An isoleucine on a helix lies at the centre of this site, with a leucine-glycine loop to one side and charged residues around the rim. The target is an SRPBCC family protein from Zetaproteobacteria, possibly a single domain of it, and the binder is a 65-residue minibinder. Every structure and outcome here comes from computation, not from an assay.

Target: MPLSKLEVSIEINRPLADVIRYVDDNSNDPMWQSSVLESEKKTPGTPAAGTVYHVKEKFLGRVIEQDWVVTERNDDGSYWAAKSTTGPFPMEASMAFEATDNGGTLVKRVLKVEVGRFFKVASPVVAHIAKRELEMDFNNLKELLESAEQ

Starting binder: GLTEEEKERLRREYEETLRYFQRQEREYLREDEERGGEMREELRRQFEAVYRELREEFEEQLRRA

This is the structural model for those sequences.
Amino acid sequence: MPLSKLEVSIEINRPLADVIRYVDDNSNDPMWQSSVLESEKKTPGTPAAGTVYHVKEKFLGRVIEQDWVVTERNDDGSYWAAKSTTGPFPMEASMAFEATDNGGTLVKRVLKVEVGRFFKVASPVVAHIAKRELEMDFNNLKELLESAEQ
Amino acid sequence: GLTEEEKERLRREYEETLRYFQRQEREYLREDEERGGEMREELRRQFEAVYRELREEFEEQLRRA
């Protein structure tokens, strides 16, 4: 059975570089991701493949701590992917950023997780809940970035 | 066996998770009612399964020393 793949996207009325820069600073994660309690970049330097973050977060209402390792990242950070390496269950994530014709940014987030390993009977509603949480995070990101412009 | 401190931590985690899903249930049912209520029975059944699975996992964790 394939992993549960959750995709969310949002358009933010801010320039591509500004959106990437804000998201690249992991100290901002708790500001827009209500699930993230703490994020520590363990690898010095500019994010790249091999960069490690230690993250304390709530996932489906549970507090977990895990390391995330960046597996792919292009030069300007307009695409990157990571996987969890130490947490209670495997997760993979990616972010993609594209400029829009009107000077904004289209942001897409993909999360892959085996929700059914932990909620055998209730996995469909749990997957829906997880997707909604990702959508709320993107709405928060949009509000933060667009309000700072005005 | 688990210490009393460890049992209390597990209980707090269970209660926090339960509150999270209770909030989700209220929101999902409210939205379903706005769309005619056609999914009410299915939503209730799925959330009841969530609560059952959470309780069973919590009780199992307490039994494992």
């Amino acid at each position: 059975m394939p992993l549960s793949k959750l995709e969310v996207s949002i358009e933010i009325n801010r320039p591509l570089a500004d959106v990437i820069r804000y998201v690249d600073d992991n100290s901002n994660d708790p500001m827009w991701q209500s699930s993230v309690l703490e994020s520590e970049k363990k690898t010095p330097g500019t994010p790249a493949a091999g960069t490690v973050y230690h993250v304390k977060e709530k996932f489906l209402g549970r507090v977990i701590e895990q390391d995330w390792v960046v597996t792919e990242r292009n030069d300007d950070g307009s695409y990157w992917a990571a996987k969890s390496t130490t947490g209670p269950f495997p997760m993979e994530a990616s972010m993609a950023f594209e400029a829009t014709d009107n000077g904004g940014t289209l942001v897409k987030r993909v999360l892959k997780v085996e929700v059914g390993r932990f909620f055998k009977v209730a996995s469909p509603v749990v997957a829906h809940i997880a997707k909604r949480e990702l959508e709320m995070d993107f709405n928060n990101l949009k509000e933060l970035l667009e309000s700072a412009e005005q | 066996g688990l210490t009393e401190e460890e049992k209390e931590r597990l209980r707090r985690e269970y209660e926090e998770t339960l509150r999270y899903f209770q909030r989700q249930e209220r929101e999902y049912l409210r939205e379903d009612e706005e769309r005619g209520g056609e999914m009410r029975e299915e939503l209730r059944r799925q959330f009841e399964a969530v609560y059952r699975e959470l309780r069973e996992e919590f009780e199992e964790q307490l039994r494992r020393a």

That isoleucine is the target's Ile129. The binder meets it with Tyr20, Phe21, Gln24 and Tyr28 from its first helix and Phe47 from its second. At the rim, binder Glu31 and Glu57 form salt bridges with target Arg132 and Arg62, respectively. Each mutant is made from the incumbent, the best design so far, and compared with it. Swaps always name binder residues.

For Glu16Leu+Tyr20Asn, binding probably deteriorates. Tyr20 lies against the target's Leu60, Gly61 and Ile129 and hydrogen-bonds to Glu133, whereas the short asparagine only grazes Glu133. Leu16 gives up a faint contact with Gly61. New contacts appear with target Lys58 and Phe119, but the missing ring plausibly matters more.

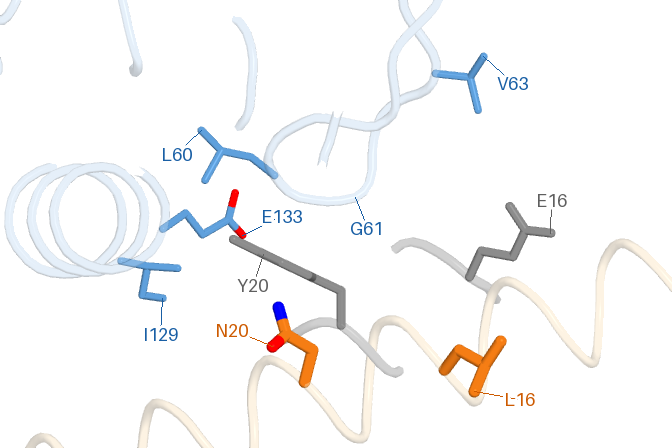
Tyr20Asn and Glu16Leu near target Leu60, Gly61, Ile129 and Glu133, with old side chains gray, new ones orange and target residues blue. Each close-up shows one of several predicted models, with close polar atoms joined by dashes; the description keeps to bonds found in a majority of the models.

The Phe21Gly+Glu27Pro mutant is predicted to bind far less tightly than the incumbent, and cannot be placed reliably on the target. Glycine removes a ring that rests on target Leu60 and Ile129. Glu27 has no lasting contact, but proline and glycine both tend to destabilize a helix.

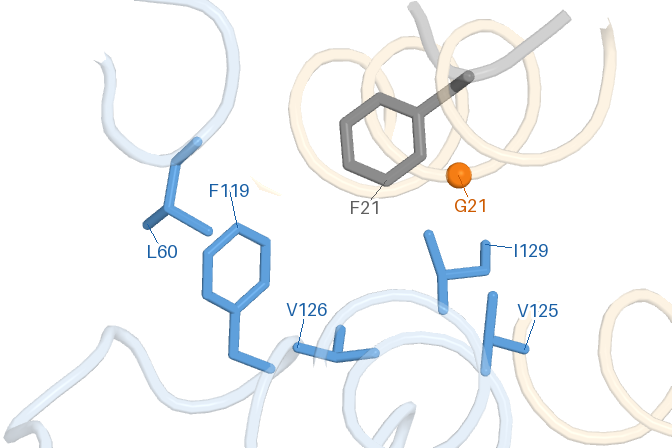
Phe21Gly beside target Leu60, Phe119 and Ile129.

Tyr20Arg+Glu27Asp is classed as strongly affinity-reducing in the prediction, with no dependable docking. Arginine could in principle pair with target Glu133, but it is a poor substitute for a ring against Leu60 and Ile129. Aspartate may also weaken the helix.

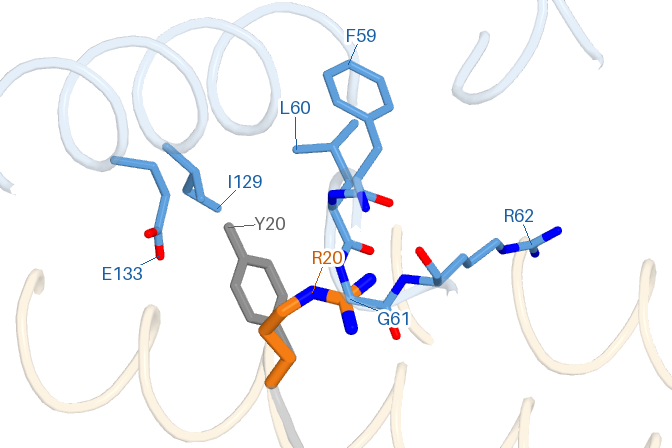
Tyr20Arg, laid onto the incumbent's pose, near target Leu60, Ile129 and Glu133.

The modelled binding of Ala49Leu+Val50Met falls far short of the incumbent's, and the arrangement of the complex becomes uncertain. On the second helix, Ala49 just brushes target Val121, and Val50 brushes Val125 and Val126. Larger side chains might seem to fill this hydrophobic space, but together they may crowd it.

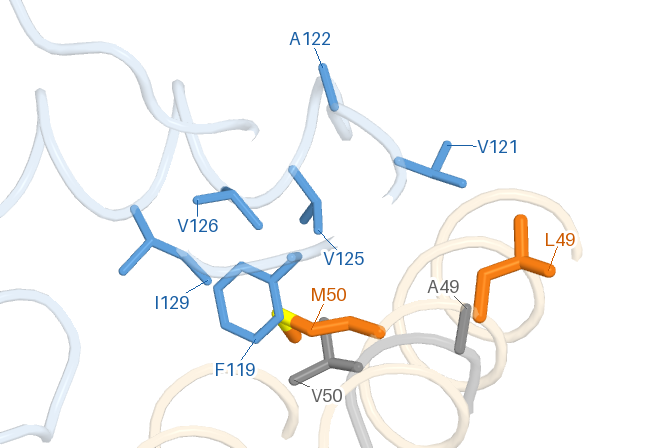
Val50Met and Ala49Leu facing target Val121, Val125 and Val126.

The binder carrying Gln24Pro+Glu53Asp shows a large loss of predicted affinity and finds no settled position. Gln24 leans on target Ile129, while Glu53 touches Phe119 and Val121 and hydrogen-bonds to the Val121 backbone. Proline probably distorts the first helix, and aspartate brings a charge closer to the backbone of the second.

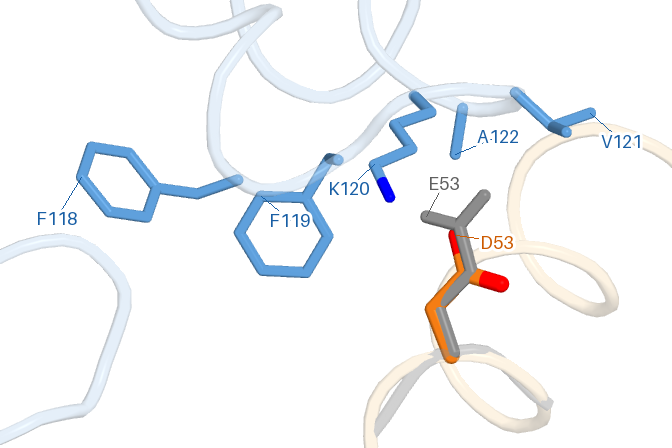
Glu53Asp, laid onto the incumbent's pose, beside target Phe119 and Val121.

With Thr17Asp+Phe21Leu, binding is expected to weaken. Thr17 contacts target Gly61 and Arg62 and hydrogen-bonds to the Gly61 backbone; aspartate trades all this for a salt bridge to Lys58. Leu21 only skims Leu60 and Ile129, suggesting that a smaller hydrophobic group cannot stand in for the ring.

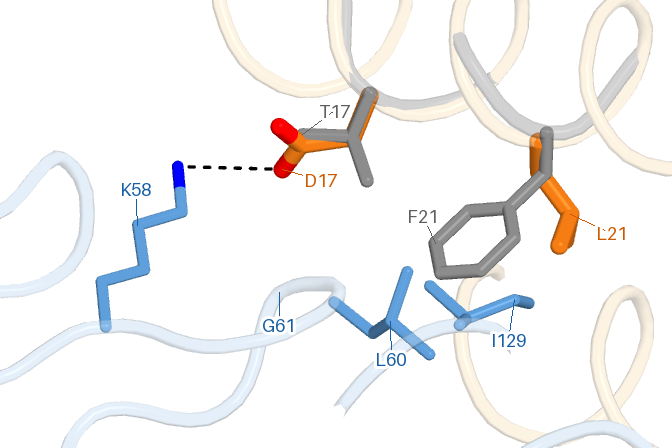
Thr17Asp and Phe21Leu near target Lys58, Leu60, Gly61 and Ile129, with the old binder laid onto the new pose.

The Tyr28Met+Leu54Met mutant is computed to bind about as tightly as the incumbent. Tyr28 contacts target His128, Ile129 and Arg132 and hydrogen-bonds to the backbone of the first two; methionine keeps only Arg132. Position 54 moves from a glancing contact with Arg62 to nonpolar contact with Phe119, which may compensate. Matching the incumbent does not displace it.

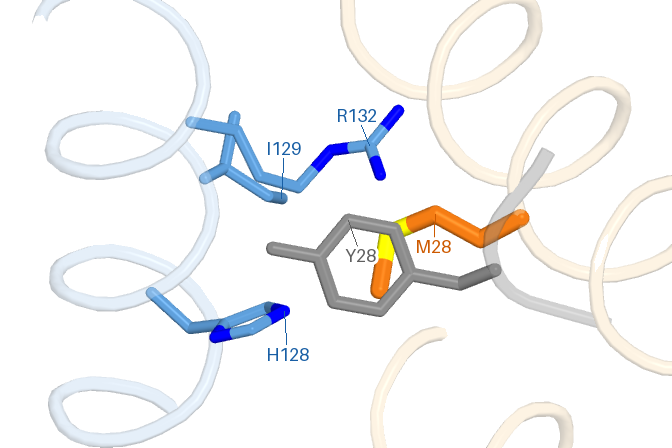
Tyr28Met beside target His128, Ile129 and Arg132.

The prediction places Glu16Lys+Tyr28Gly among the affinity-reducing mutants. Lysine grazes target Gly61 just as glutamate does, but glycine leaves His128, Ile129 and Arg132 without a partner at position 28. Binder Phe21 also slips off Leu60. The vanished side chain, perhaps with a looser helix, is the likelier cause.

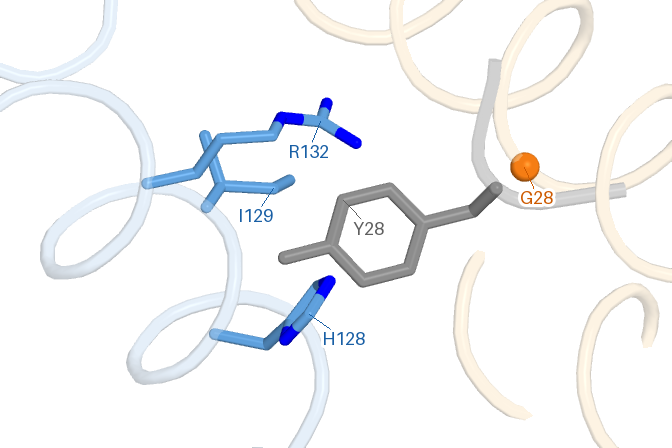
Tyr28Gly opposite target His128, Ile129 and Arg132.

The predicted binding of Gln46Arg+Leu54Phe parallels the incumbent's. Arginine keeps glutamine's contact with target Val125 but loses the hydrogen bond to its backbone, while Phe54 reaches Phe119. Either both changes are minor or they cancel.

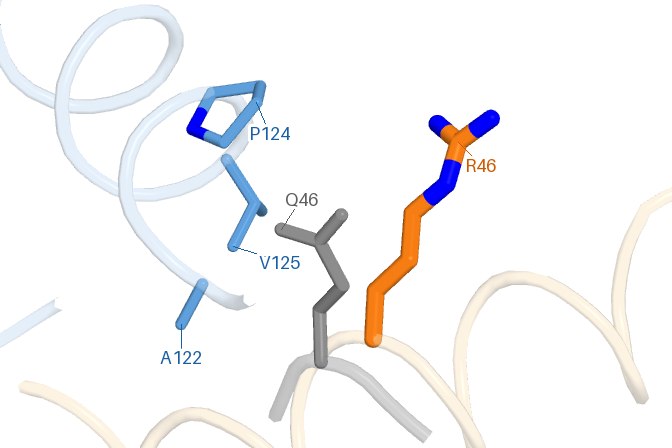
Gln46Arg near target Pro124 and Val125.

Glu16Lys+Glu57Met shows essentially no change in computed affinity. Lys16 again stays at the margin, by target Gly61. Position 57 exchanges its salt bridge to Arg62 for contact with Phe118 and Phe119, so a long nonpolar side chain seems a workable alternative to the ion pair.

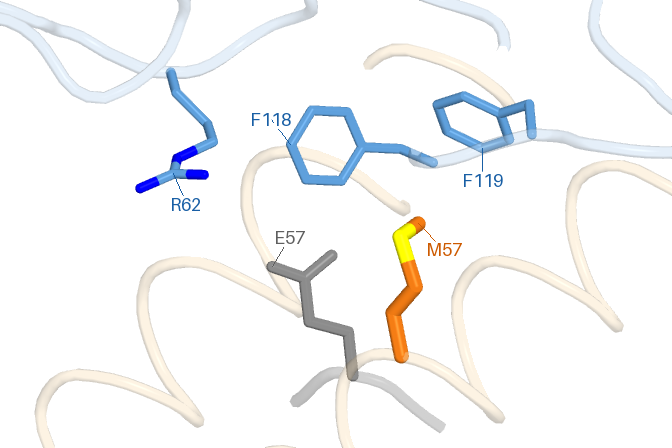
Glu57Met among target Arg62, Phe118 and Phe119.

For Glu31Trp+Gln46Met, binding probably persists about unchanged. Tryptophan forfeits the salt bridge to target Arg132 and finds no replacement. Methionine holds on to Val125 without the hydrogen bond. Elsewhere, binder Glu13 pairs with Arg62 and Thr17 hydrogen-bonds to the Leu60 backbone, possibly offsetting these losses at the rim.

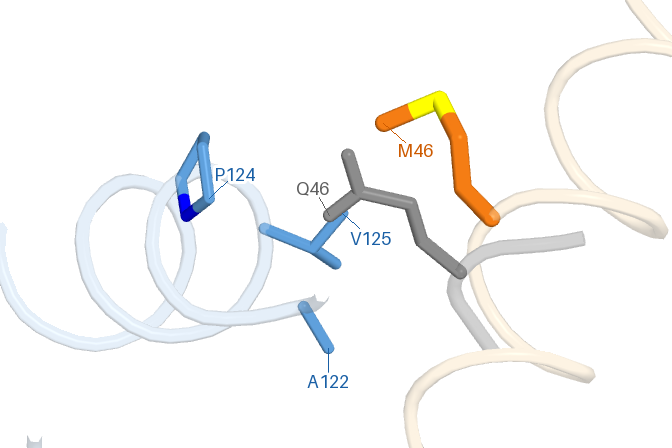
Gln46Met beside target Pro124 and Val125.

The Phe47Tyr+Glu57Asp complex is predicted to be much weaker than the incumbent's, and its geometry is unresolved. Phe47 sits on target Val125 and Ile129, a nonpolar surface where an added hydroxyl may lack a partner. Aspartate shortens the acid that reaches Arg62. Either swap could be responsible.

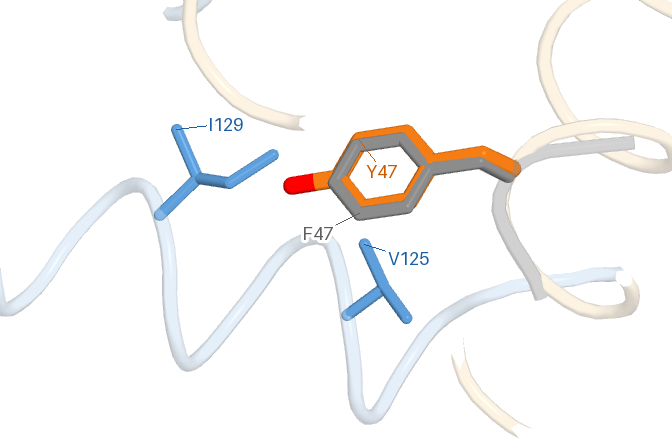
Phe47Tyr against target Val125 and Ile129.

Tyr20Met+Glu57Asp is classed as affinity-reducing in the model, with no trustworthy placement. Methionine is hydrophobic, but offers neither tyrosine's flat face for target Leu60 and Gly61 nor its hydroxyl for Glu133. The recurring Asp57 prevents assigning the loss to position 20 alone.

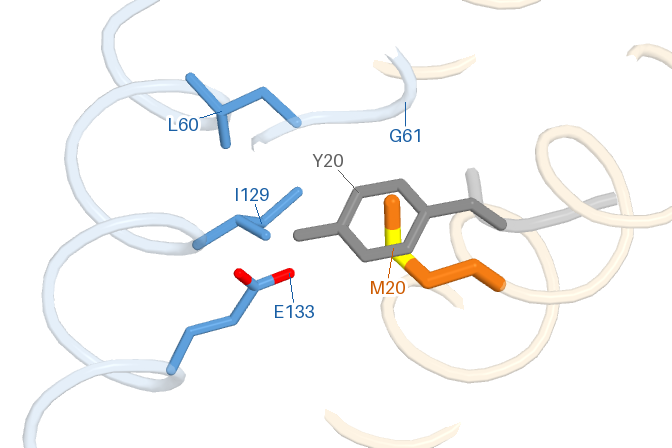
Tyr20Met near target Leu60, Gly61, Ile129 and Glu133.

In predicted binding, Glu6Gln+Phe21Tyr outperforms the incumbent. Tyr21 retains the ring's contacts with target Leu60 and Ile129 and adds a hydrogen bond to the Leu60 backbone. Loops often leave backbone groups free for such a partner. Binder Glu16 also gains a salt bridge to Lys58. Position 6 has no steady contact before or after, so the tyrosine is the likelier contributor, though it is not tested alone. This mutant becomes the incumbent, and both swaps carry forward.

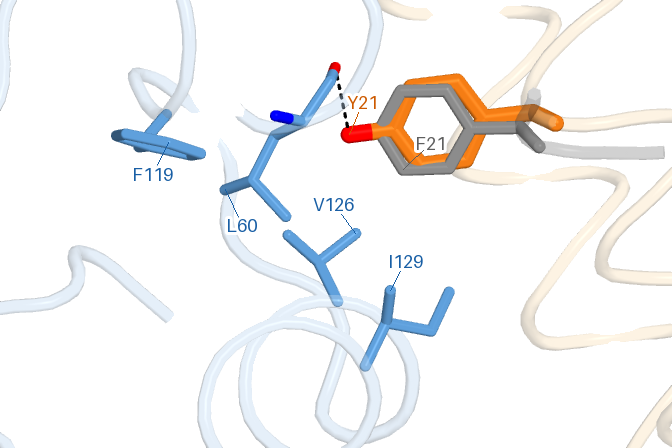
Phe21Tyr beside target Leu60, Phe119 and Ile129.

Against the new incumbent, Glu57Asp+Gln61Lys shows a large loss of modelled affinity and no reliable docking. Binder Gln61 has no lasting contact, and Asp57 has now appeared in three weakened mutants. Losing the bridge to target Arg62 cannot be the whole reason, since Met57 is tolerated without it. Aspartate may be too short for the arginine, too polar for the nearby phenylalanines and unfavorable to the helix.

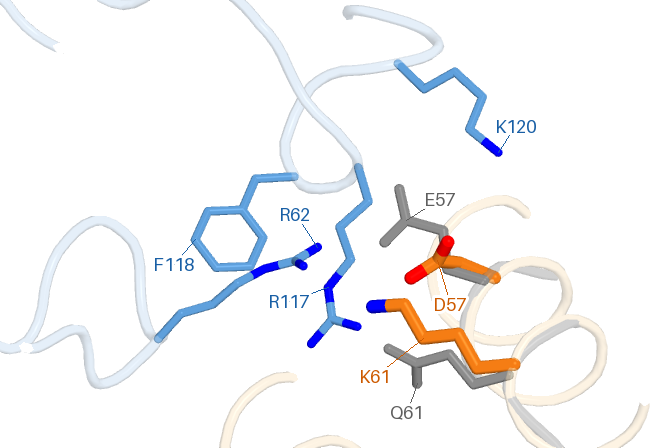
Glu57Asp and Gln61Lys, laid onto the incumbent's pose, near target Arg62, Phe118 and Lys120.

For Tyr21Arg+Gln46Ile, binding probably deteriorates sharply, and the binder's position is left in doubt. Arginine puts a charge where the ring meets target Leu60 and Ile129. Gln46, here touching Pro124 and Val125, gives way to a branched side chain that cannot hydrogen-bond. Earlier mutants tolerate losing that bond, so suspicion falls mainly on Arg21.

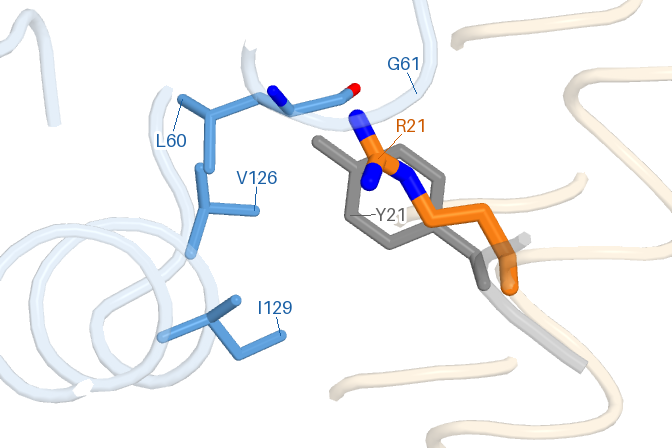
Tyr21Arg, laid onto the incumbent's pose, near target Leu60 and Ile129.

The Tyr28Phe+Gln61Tyr mutant is expected to bind less tightly than the incumbent. Phenylalanine keeps the contacts with target Val125, His128, Ile129 and Arg132, but lacks the hydroxyl that hydrogen-bonds to His128. Position 61 stays clear of the target. The missing bond may explain the loss, although the Met28 mutant holds level without it, perhaps helped by its accompanying swap.

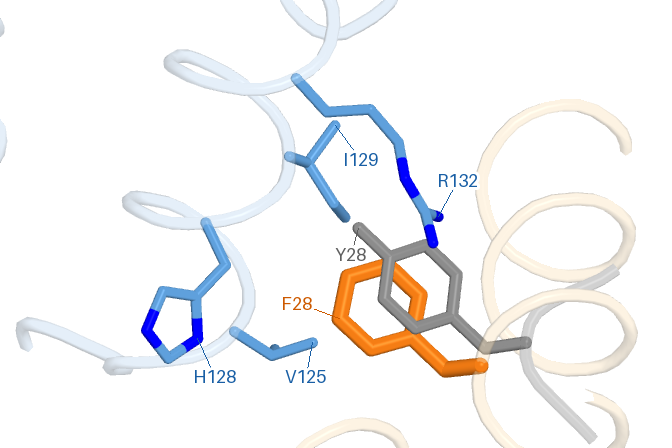
Tyr28Phe against target Val125, His128, Ile129 and Arg132.

Glu27Arg+Glu53Ala is classed as affinity-enhancing in the prediction. Arg27 creates a contact with target Arg132 despite their like charges; arginines can stack their flat ends together. Ala53 gives up glutamate's hydrogen bonds to the backbone of Lys120 and Val121 and simply nestles against Val121, while binder Glu16 loses its bridge to Lys58. These contacts do not clearly explain the gain, though a small, helix-favoring residue may suit the loop. The mutant takes over as incumbent with both swaps.

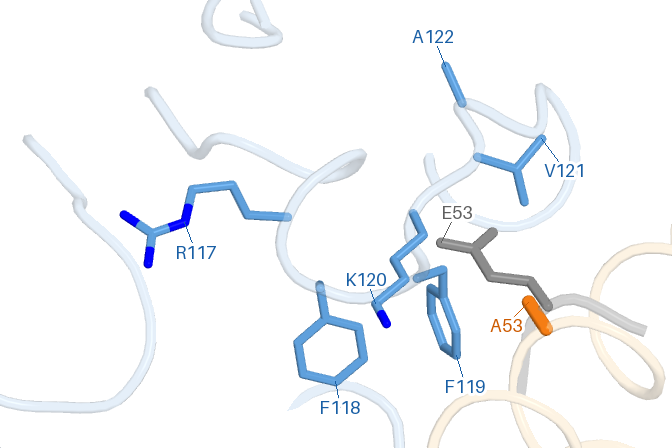
Glu53Ala beside target Phe119, Lys120 and Val121.

The computed binding of Tyr28Leu+Ala53Asp falls far below the incumbent's. Leucine touches only target His128, losing tyrosine's hydrogen bond and its contacts with Val125 and Ile129. Asp53 exchanges the Val121 contact for a hydrogen bond to the Lys120 backbone, and binder Glu60 loses a salt bridge to Lys120. Both swaps plausibly cost nonpolar contact.

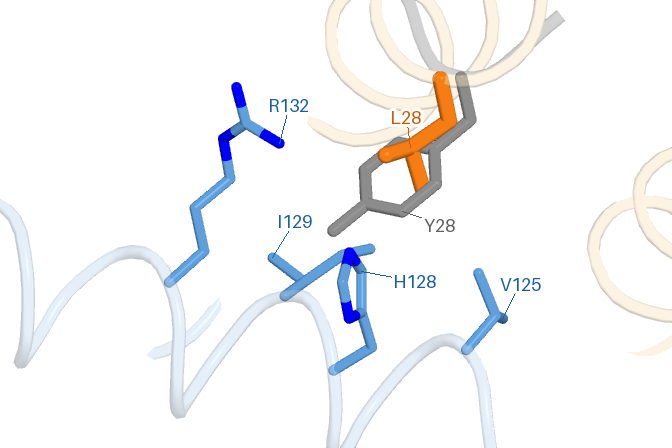
Tyr28Leu near target Val125, His128, Ile129 and Arg132.

The best design overall carries Glu6Gln+Phe21Tyr+Glu27Arg+Glu53Ala. It is predicted to bind far better than the starting binder, with a confidently modelled interface.

Final binder: GLTEEQKERLRREYEETLRYYQRQERRYLREDEERGGEMREELRRQFEAVYRALREEFEEQLRRA

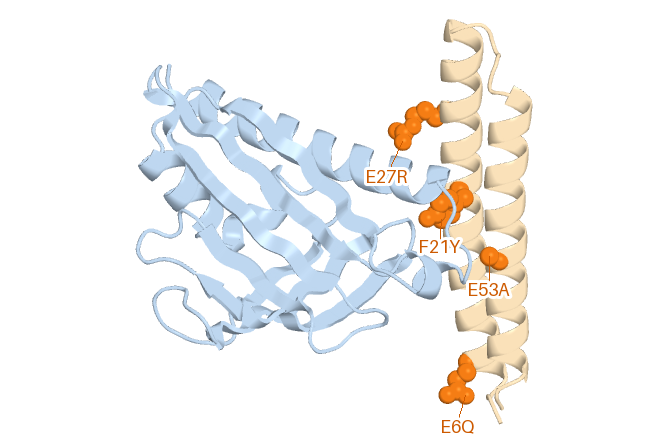
The whole final complex, with the target pale blue, the binder pale orange and side chains that differ from the start as orange spheres.

The predictions favor a cluster of binder aromatics around target Ile129, Leu60 and Val125. Tyrosine suits positions 20, 21 and 28, where each ring covers the surface and each hydroxyl has a target partner: Glu133, the Leu60 backbone and His128, respectively. Phenylalanine suits the nonpolar surface facing position 47. Binder Thr17, bonded to the Gly61 backbone, and Gln24, resting on Ile129, complete this core.

On the second helix, the predictions favor compact side chains at 49, 50 and 53, facing the target's Phe119 to Val126 stretch, and a hydrophobic one at 54. The rim allows more choice: arginine is accommodated at 27, the salt bridge at 31 appears dispensable, 46 accepts glutamine, arginine or methionine, and 57 accepts glutamate or methionine.

Because the swaps come in pairs, individual preferences remain inferences. With that caution, the predictions argue against small or charged replacements for the core rings, a hydroxyl at 47, added bulk at 49 and 50 together, aspartate at 53 or 57, and glycine or proline within the first helix.